The target was thioredoxin from an unclassified Candidatus Omnitrophota bacterium.

Target sequence: MSGSIIELNDAKFKSEVGASKIPVMVDFWASWCGPCKMMSPIVEEVAGEYSGKIKMAKLSVEDNPAMATQLGIMNIPTFVFFKNGEEVSRFSGAVSKKELVKHVEEIING

Starting nanobody, numbered sequentially rather than by an antibody scheme: QVQLVETGGGLVQPGGSLRLSCTASGFEFEGVDLTWYRQAPGKQRELVAVIQPYDGSTNYTDSVRGRFTISRDNTKNMVYLQMNSLKPEDTAVYYCNVLLNPSWGQGTQVTVSS

Modelled complex:
Amino acid sequence: MSGSIIELNDAKFKSEVGASKIPVMVDFWASWCGPCKMMSPIVEEVAGEYSGKIKMAKLSVEDNPAMATQLGIMNIPTFVFFKNGEEVSRFSGAVSKKELVKHVEEIING
Amino acid sequence: QVQLVETGGGLVQPGGSLRLSCTASGFEFEGVDLTWYRQAPGKQRELVAVIQPYDGSTNYTDSVRGRFTISRDNTKNMVYLQMNSLKPEDTAVYYCNVLLNPSWGQGTQVTVSS
Repeated sequence: MSGSIIELNDAKFKSEVGASKIPVMVDFWASWCGPCKMMSPIVEEVAGEYSGKIKMAKLSVEDNPAMATQLGIMNIPTFVFFKNGEEVSRFSGAVSKKELVKHVEEIING
Repeated sequence: QVQLVETGGGLVQPGGSLRLSCTASGFEFEGVDLTWYRQAPGKQRELVAVIQPYDGSTNYTDSVRGRFTISRDNTKNMVYLQMNSLKPEDTAVYYCNVLLNPSWGQGTQVTVSS
């Protein structure tokens, strides 16, 4: 069952991430990024599996550079995890579904 | 402070080759995406090539794929663009940068002309 991935922009970031009552994972990506495209279906699968436990979002650094610059995103894909509006961890690069799930469960259960 | 200095441009005949170099400082070089862009007169700056950290993955705009090769040397904090089979439409100022740095260097002019 596929989940919903929230498409962010710089204007929506504060409300979708900062006010969220559950953890948020933000996928920073760009249209020219091959590894980002490889991760997209994996993120969709995990979003469906963890619906209601973590909010999945994505932000294009091509179209929305302000938040990515502020957060120091200097390579993509980068996945940043937030709890209570604050960053708690991040990782970069394409990873397996198993590896993504490991990160997600650490955030949910930690 | 991120600083990027492009060199290696010049005048070359169609079908020729040129190698651009970029020296980089002011950031953790090994962990960033490195890019080459170009801007022809009167046109918008366009992405040419990217090389990602760690696994060295590369991507290219379609018009240069198979002719240009981006590479990096983490020991020297250098990024390179090898340009082969050059065409007049490759004429532009070439810039290197890190993924999200808003400041650009002076660039290096490449002119492909008979």

All structures and effects on binding described here were computed, and none has been tested experimentally.

## Trial 1: Phe27 and Leu100

Swapping binder phenylalanine 27 to glycine and leucine 100 to phenylalanine was predicted to leave the nanobody less able to bind. Leu100 had rested against target Val61, Ala68 and Ile73, whereas Phe27 had no persistent contact. The variant could not be placed reliably on the target, and neither swap could be blamed alone. The starting design remained the current lead.

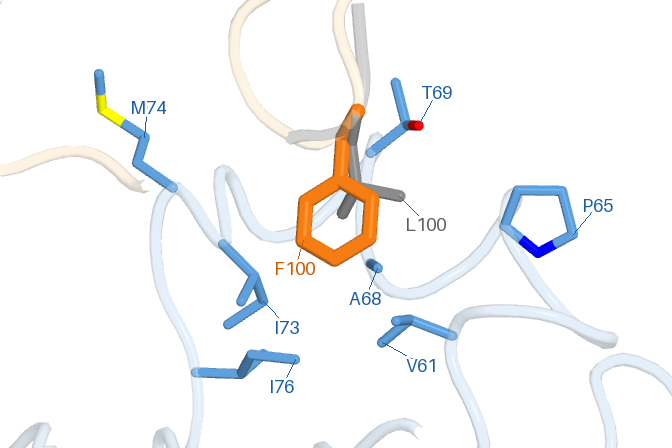
Leucine 100 to phenylalanine near target Val61, Ala68 and Ile73, with the old side chain gray, the new one orange and target residues blue. The close-ups each come from a single predicted structure, whose polar contacts are dashed; some don't hold up in repeat predictions, and the text doesn't count them.

## Trial 2: Gly31

Changing binder glycine 31 to glutamate helped predicted binding. The position kept its backbone hydrogen bond to target Asn75, while binder Asn59 gained packing against target Trp32. The new side chain made no evident contact, so any benefit may have come from restraining a flexible loop. Glu31 was carried forward.

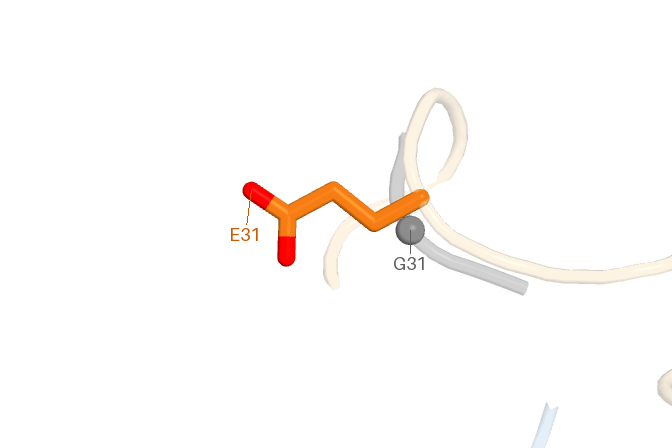
Glycine 31 to glutamate, with no target residue near enough to be drawn.

## Trial 3: Asp33

With binder aspartate 33 changed to tyrosine, the modelled complex weakened greatly. Asp33 had paired its main chain with that of target Met74, lain against Asn75 and hydrogen-bonded to the Ile76 backbone. No dependable arrangement emerged for the variant, perhaps because this closely fitted site could not accommodate an aromatic ring.

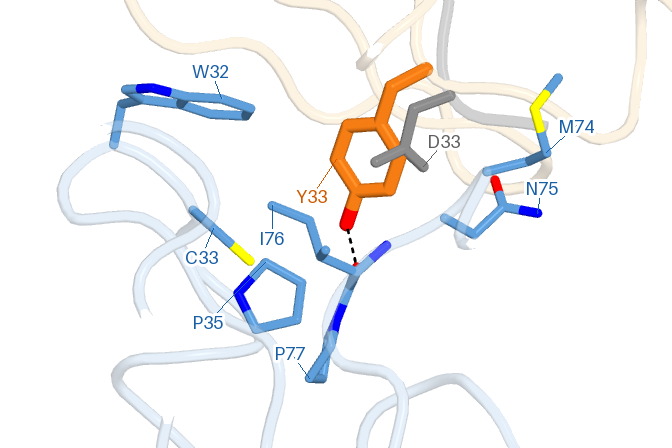
Aspartate 33 to tyrosine, beside target Met74, Asn75 and Ile76.

## Trial 4: Leu99

Given the swap of binder leucine 99 to glutamate, expected binding dropped sharply. Leu99 had nestled among target Trp32, Met74, Asn75 and Ile76, but the variant's placement was uncertain. Burying a charge against this largely nonpolar surface was probably costly.

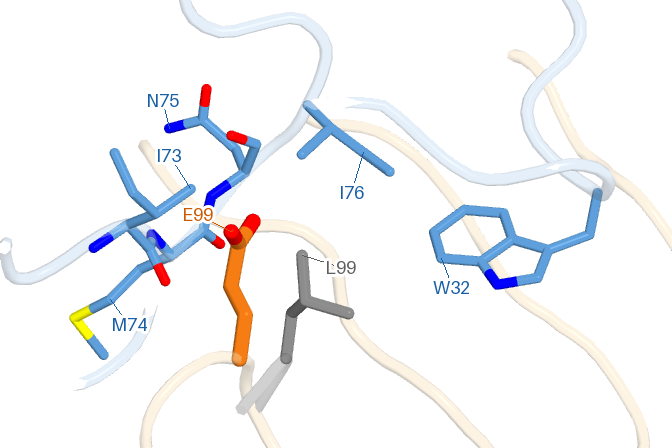
Leucine 99 to glutamate, superimposed on the earlier design's pose near target Trp32, Met74 and Ile76.

## Trial 5: Pro53

The binder with proline 53 changed to alanine was predicted to outbind the current lead by a wide margin. Proline had leaned on target Asn75, which alanine only grazed. Binder Val98 also lost contact with target Met74, as did binder Leu99 with target Ile76. These losses did not explain the gain, although removing proline may have relaxed the loop. Ala53 joined Glu31 in the current lead.

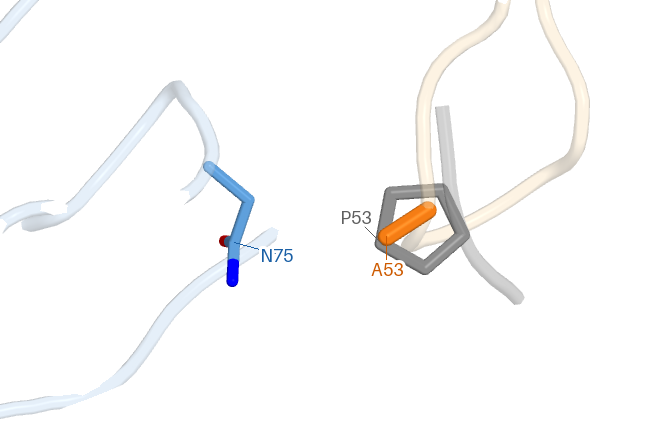
Proline 53 to alanine, next to target Asn75.

## Trial 6: Gly56 and Asn101

Changing binder glycine 56 to asparagine and asparagine 101 to tyrosine looked like an improvement in the models. Position 56 had no lasting contact before or after, but Tyr101, unlike its predecessor, reached target Met74. Binder Phe27 and Val98 also settled against that methionine, and binder Leu99 regained target Ile76. Fuller enclosure of the nonpolar methionine was a plausible cause, although neither swap was tested alone. Both were carried forward.

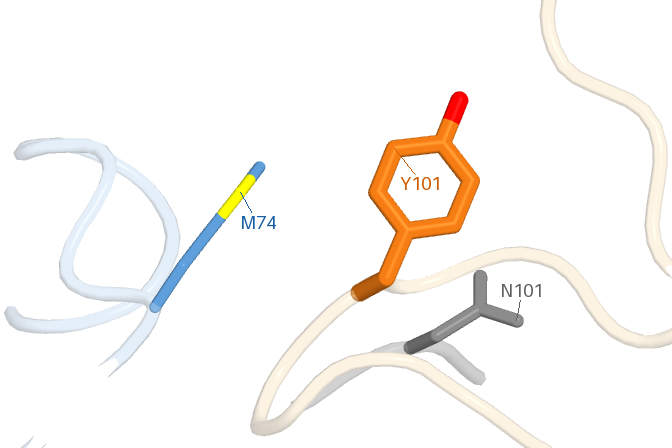
Asparagine 101 to tyrosine, alongside target Met74.

## Trial 7: Leu100

Swapping binder leucine 100 to aspartate was predicted to leave the nanobody far less able to bind. In the current lead, leucine covered target Val61, Pro65, Ala68 and Ile73; aspartate merely brushed Val61, Glu62 and Pro65. Binder Tyr101 gained contacts with target Thr69 and Ile73, but binder Phe27 and Leu99 lost packing. A short, charged side chain apparently suited this hydrophobic patch poorly.

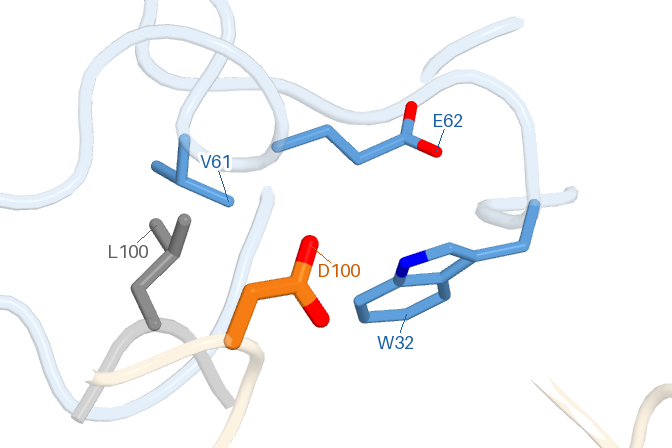
Leucine 100 to aspartate near target Trp32, Val61 and Glu62, with the old binder overlaid on the new pose.

## Trial 8: Asp33 and Leu99

Changing binder aspartate 33 and leucine 99 both to asparagine severely hindered computed binding. The original residues had engaged the target from Met74 to Ile76, and the variant found no convincing position. Losing the charge at 33, the hydrophobic character at 99, or both could have been responsible.

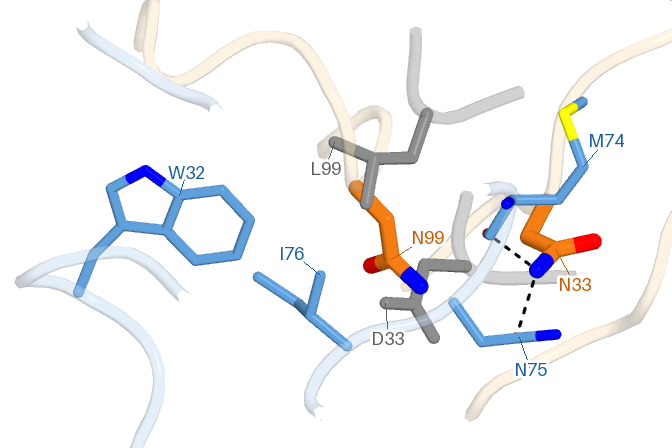
Aspartate 33 and leucine 99 each to asparagine, near target Trp32, Met74, Asn75 and Ile76.

## Trial 9: Gln52

Owing to the swap of binder glutamine 52 to alanine, the modelled complex weakened markedly. Gln52 had lain against target Trp32 and Pro35 and hydrogen-bonded to the Ile76 backbone. Alanine sustained none of this, presumably because a methyl group lacks both the reach and the polar atoms.

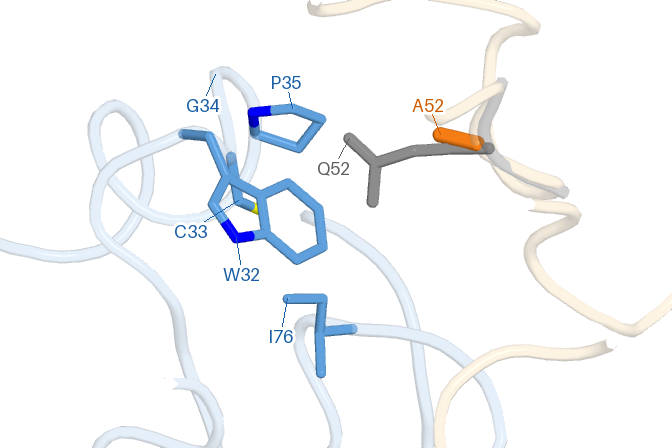
Glutamine 52 to alanine, with target Trp32, Pro35 and Ile76.

## Trial 10: Asp33 and Leu100

With binder aspartate 33 changed to phenylalanine and leucine 100 to glycine, predicted binding fell steeply. The variant's contacts could not be assigned reliably. Either swap might have sufficed: phenylalanine cannot reproduce aspartate's hydrogen bond to target Ile76, and glycine has no side chain to cover the patch around target Val61.

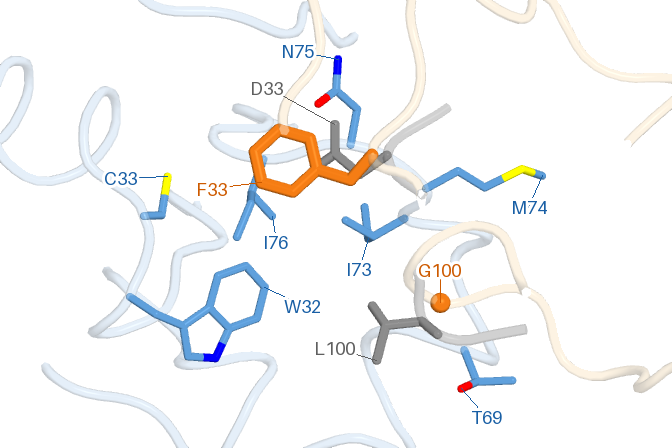
Aspartate 33 to phenylalanine and leucine 100 to glycine, near target Ile73, Met74, Asn75 and Ile76.

## Trial 11: Gln52

The binder with glutamine 52 changed to asparagine was predicted to fall far short of the current lead. The shorter amide still met target Pro35 and bonded to the Ile76 backbone, but no longer reached Trp32. Binder Asp55 gained contact with target Pro35. Preserving the hydrogen bond therefore seemed insufficient.

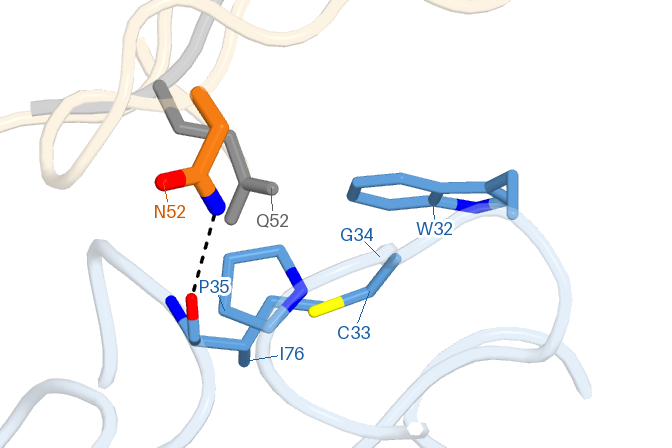
Glutamine 52 to asparagine, beside target Trp32, Pro35 and Ile76.

## Trial 12: Gln52

Swapping binder glutamine 52 to tryptophan looked like a large step backward in the models. Glutamine's contacts with target Trp32, Pro35 and Ile76 gave way to an uncertain arrangement. The indole ring was probably too bulky for the space.

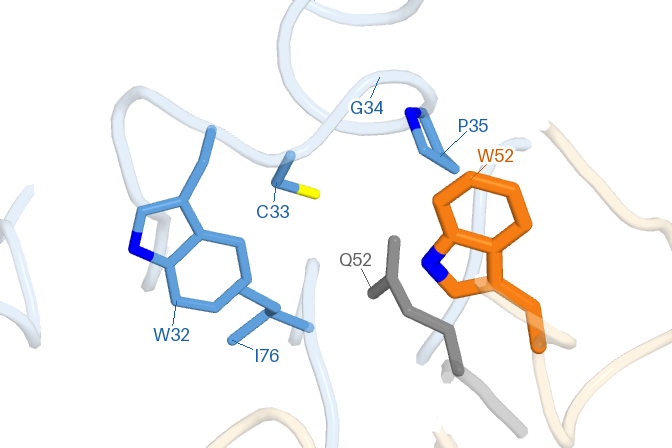
Glutamine 52 to tryptophan, near target Trp32, Pro35 and Ile76.

## Trial 13: Asp33

Changing binder aspartate 33 to serine was expected to leave the nanobody much less able to bind. Serine retained the main-chain pairing with target Met74 and hydrogen-bonded to Asn75 instead of packing against it, but lost the bond to the Ile76 backbone. Binder Leu100 also parted from target Ala68. A small hydroxyl apparently could not replace the carboxylate.

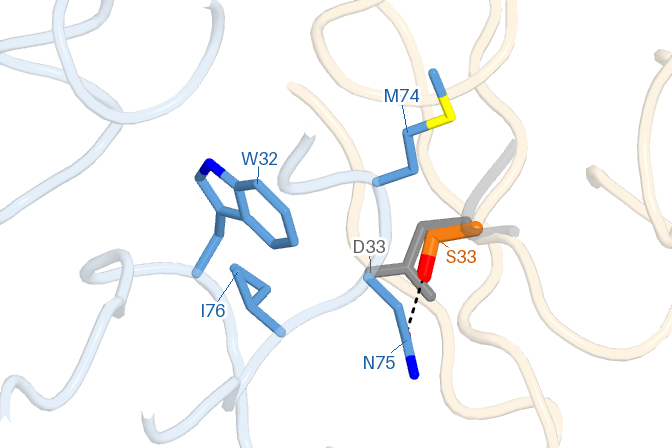
Aspartate 33 to serine, alongside target Met74, Asn75 and Ile76.

## Trial 14: Leu99

The swap of binder leucine 99 to phenylalanine hindered predicted binding. The ring kept target Trp32, Met74 and Ile76 as neighbours, adding Val61 and losing Asn75. The penalty was milder than that seen earlier with glutamate, suggesting that nonpolar character mattered here and that leucine's shape fitted better than a ring.

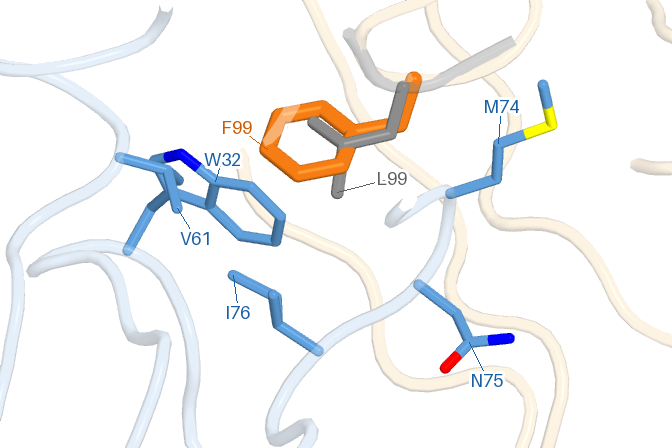
Leucine 99 to phenylalanine, among target Trp32, Val61, Met74 and Ile76.

## Trial 15: Glu31 and Gln52

With binder glutamate 31 changed to arginine and glutamine 52 to alanine, the computed complex weakened greatly. Arg31 preserved the backbone hydrogen bond to target Asn75, while Ala52 again lost glutamine's contacts, although binder Tyr54 now met target Pro35. Because Ala52 alone had incurred a large penalty, arginine's contribution remained unclear.

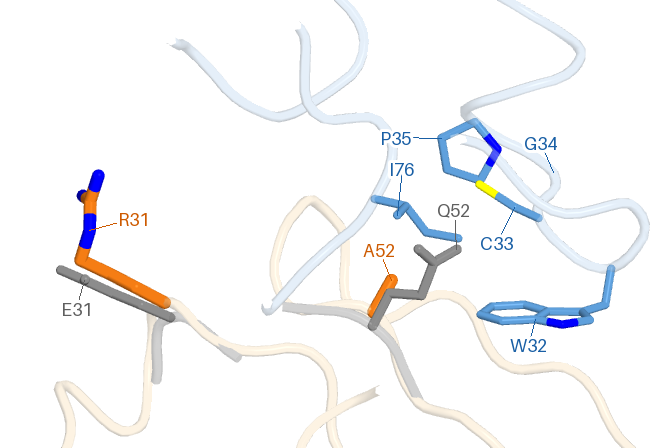
Glutamate 31 to arginine and glutamine 52 to alanine, with target Trp32, Pro35 and Ile76.

## Trial 16: Val32 and Val50

Given the swaps of binder valine 32 to proline and valine 50 to asparagine, expected binding dropped heavily. The valines had touched target Met74 and Trp32, respectively, and no trustworthy placement was found without them. Proline may have distorted the backbone beside binder Asp33, or asparagine may have spoiled a nonpolar contact.

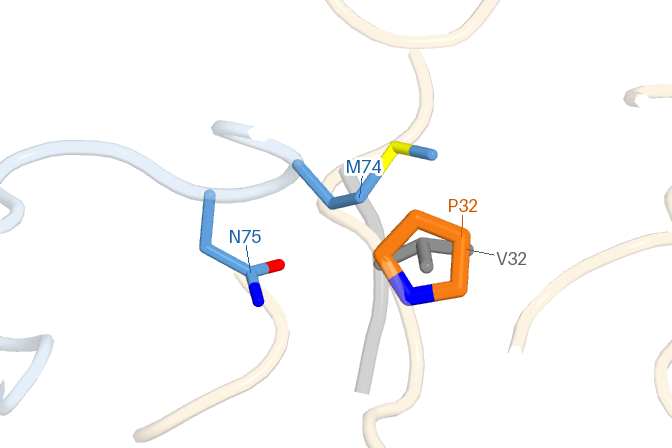
Valine 32 to proline, next to target Met74 and Asn75.

## Trial 17: Gln52

The binder with glutamine 52 changed to histidine was predicted to underperform the current lead. Histidine kept contact with target Trp32 and Pro35 and added Cys33, but lacked the hydrogen bond to Ile76. Its penalty was smaller than asparagine's, hinting that reaching the target tryptophan mattered at least as much as that bond.

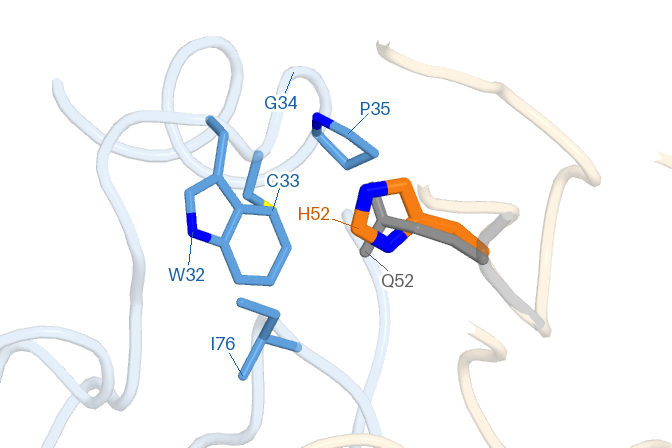
Glutamine 52 to histidine, beside target Trp32, Cys33, Pro35 and Ile76.

## Trial 18: Asp33

Changing binder aspartate 33 to phenylalanine appeared to be a major setback in the models. Aspartate's contacts with target Met74, Asn75 and Ile76 were replaced by no reliable arrangement. As with tyrosine, added bulk and the missing carboxylate were likely causes.

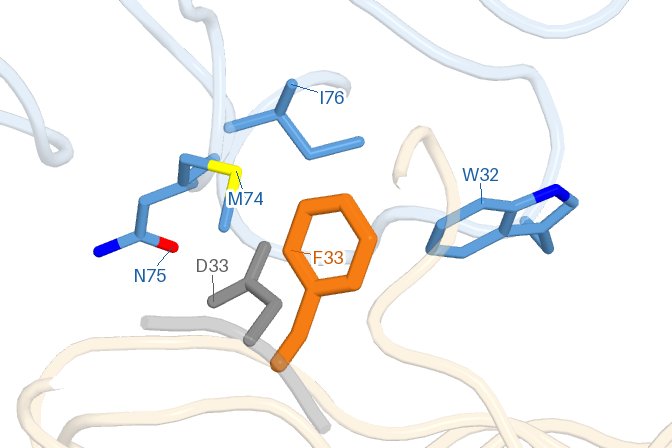
Aspartate 33 to phenylalanine, near target Trp32, Met74, Asn75 and Ile76.

## The resulting design

The best design overall came from trial 6 and was predicted to bind far better than the starting nanobody. It carried glycine 31 to glutamate, proline 53 to alanine, glycine 56 to asparagine and asparagine 101 to tyrosine.

Final sequence: QVQLVETGGGLVQPGGSLRLSCTASGFEFEEVDLTWYRQAPGKQRELVAVIQAYDNSTNYTDSVRGRFTISRDNTKNMVYLQMNSLKPEDTAVYYCNVLLYPSWGQGTQVTVSS

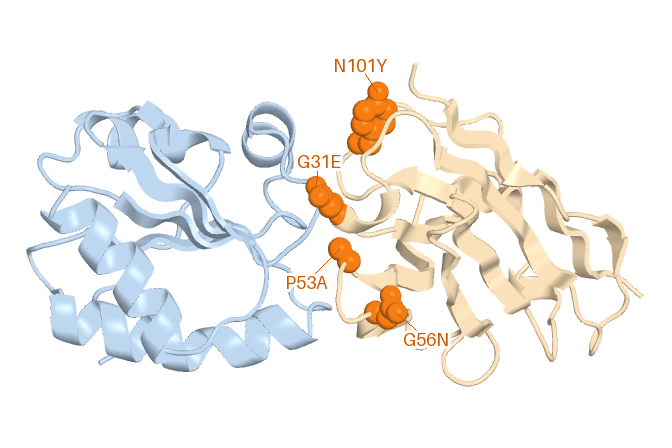
The final complex, with the target pale blue, the binder pale orange and side chains that differ from the start as orange spheres.

The predictions favored an interface built on binder Asp33, Gln52, Leu99 and Leu100. Position 33 appeared to need a compact carboxylate directed at the backbone of target Ile76, and position 52 an amide long enough to reach both that backbone and target Trp32. Leucines suited the nonpolar surfaces at 99 and 100. Around this core, binder Leu47, Val50 and Asn59 bordered target Trp32, while binder Phe27, Val32, Val98 and Tyr101 surrounded target Met74.

The models disfavored aromatic rings or serine at 33, shorter or bulkier residues at 52, negative charge at 99 or 100 and, less severely, phenylalanine at 99. Predicted gains came instead from the margins of the interface: alanine at 53 above all, glutamate at 31, and Asn56 together with Tyr101.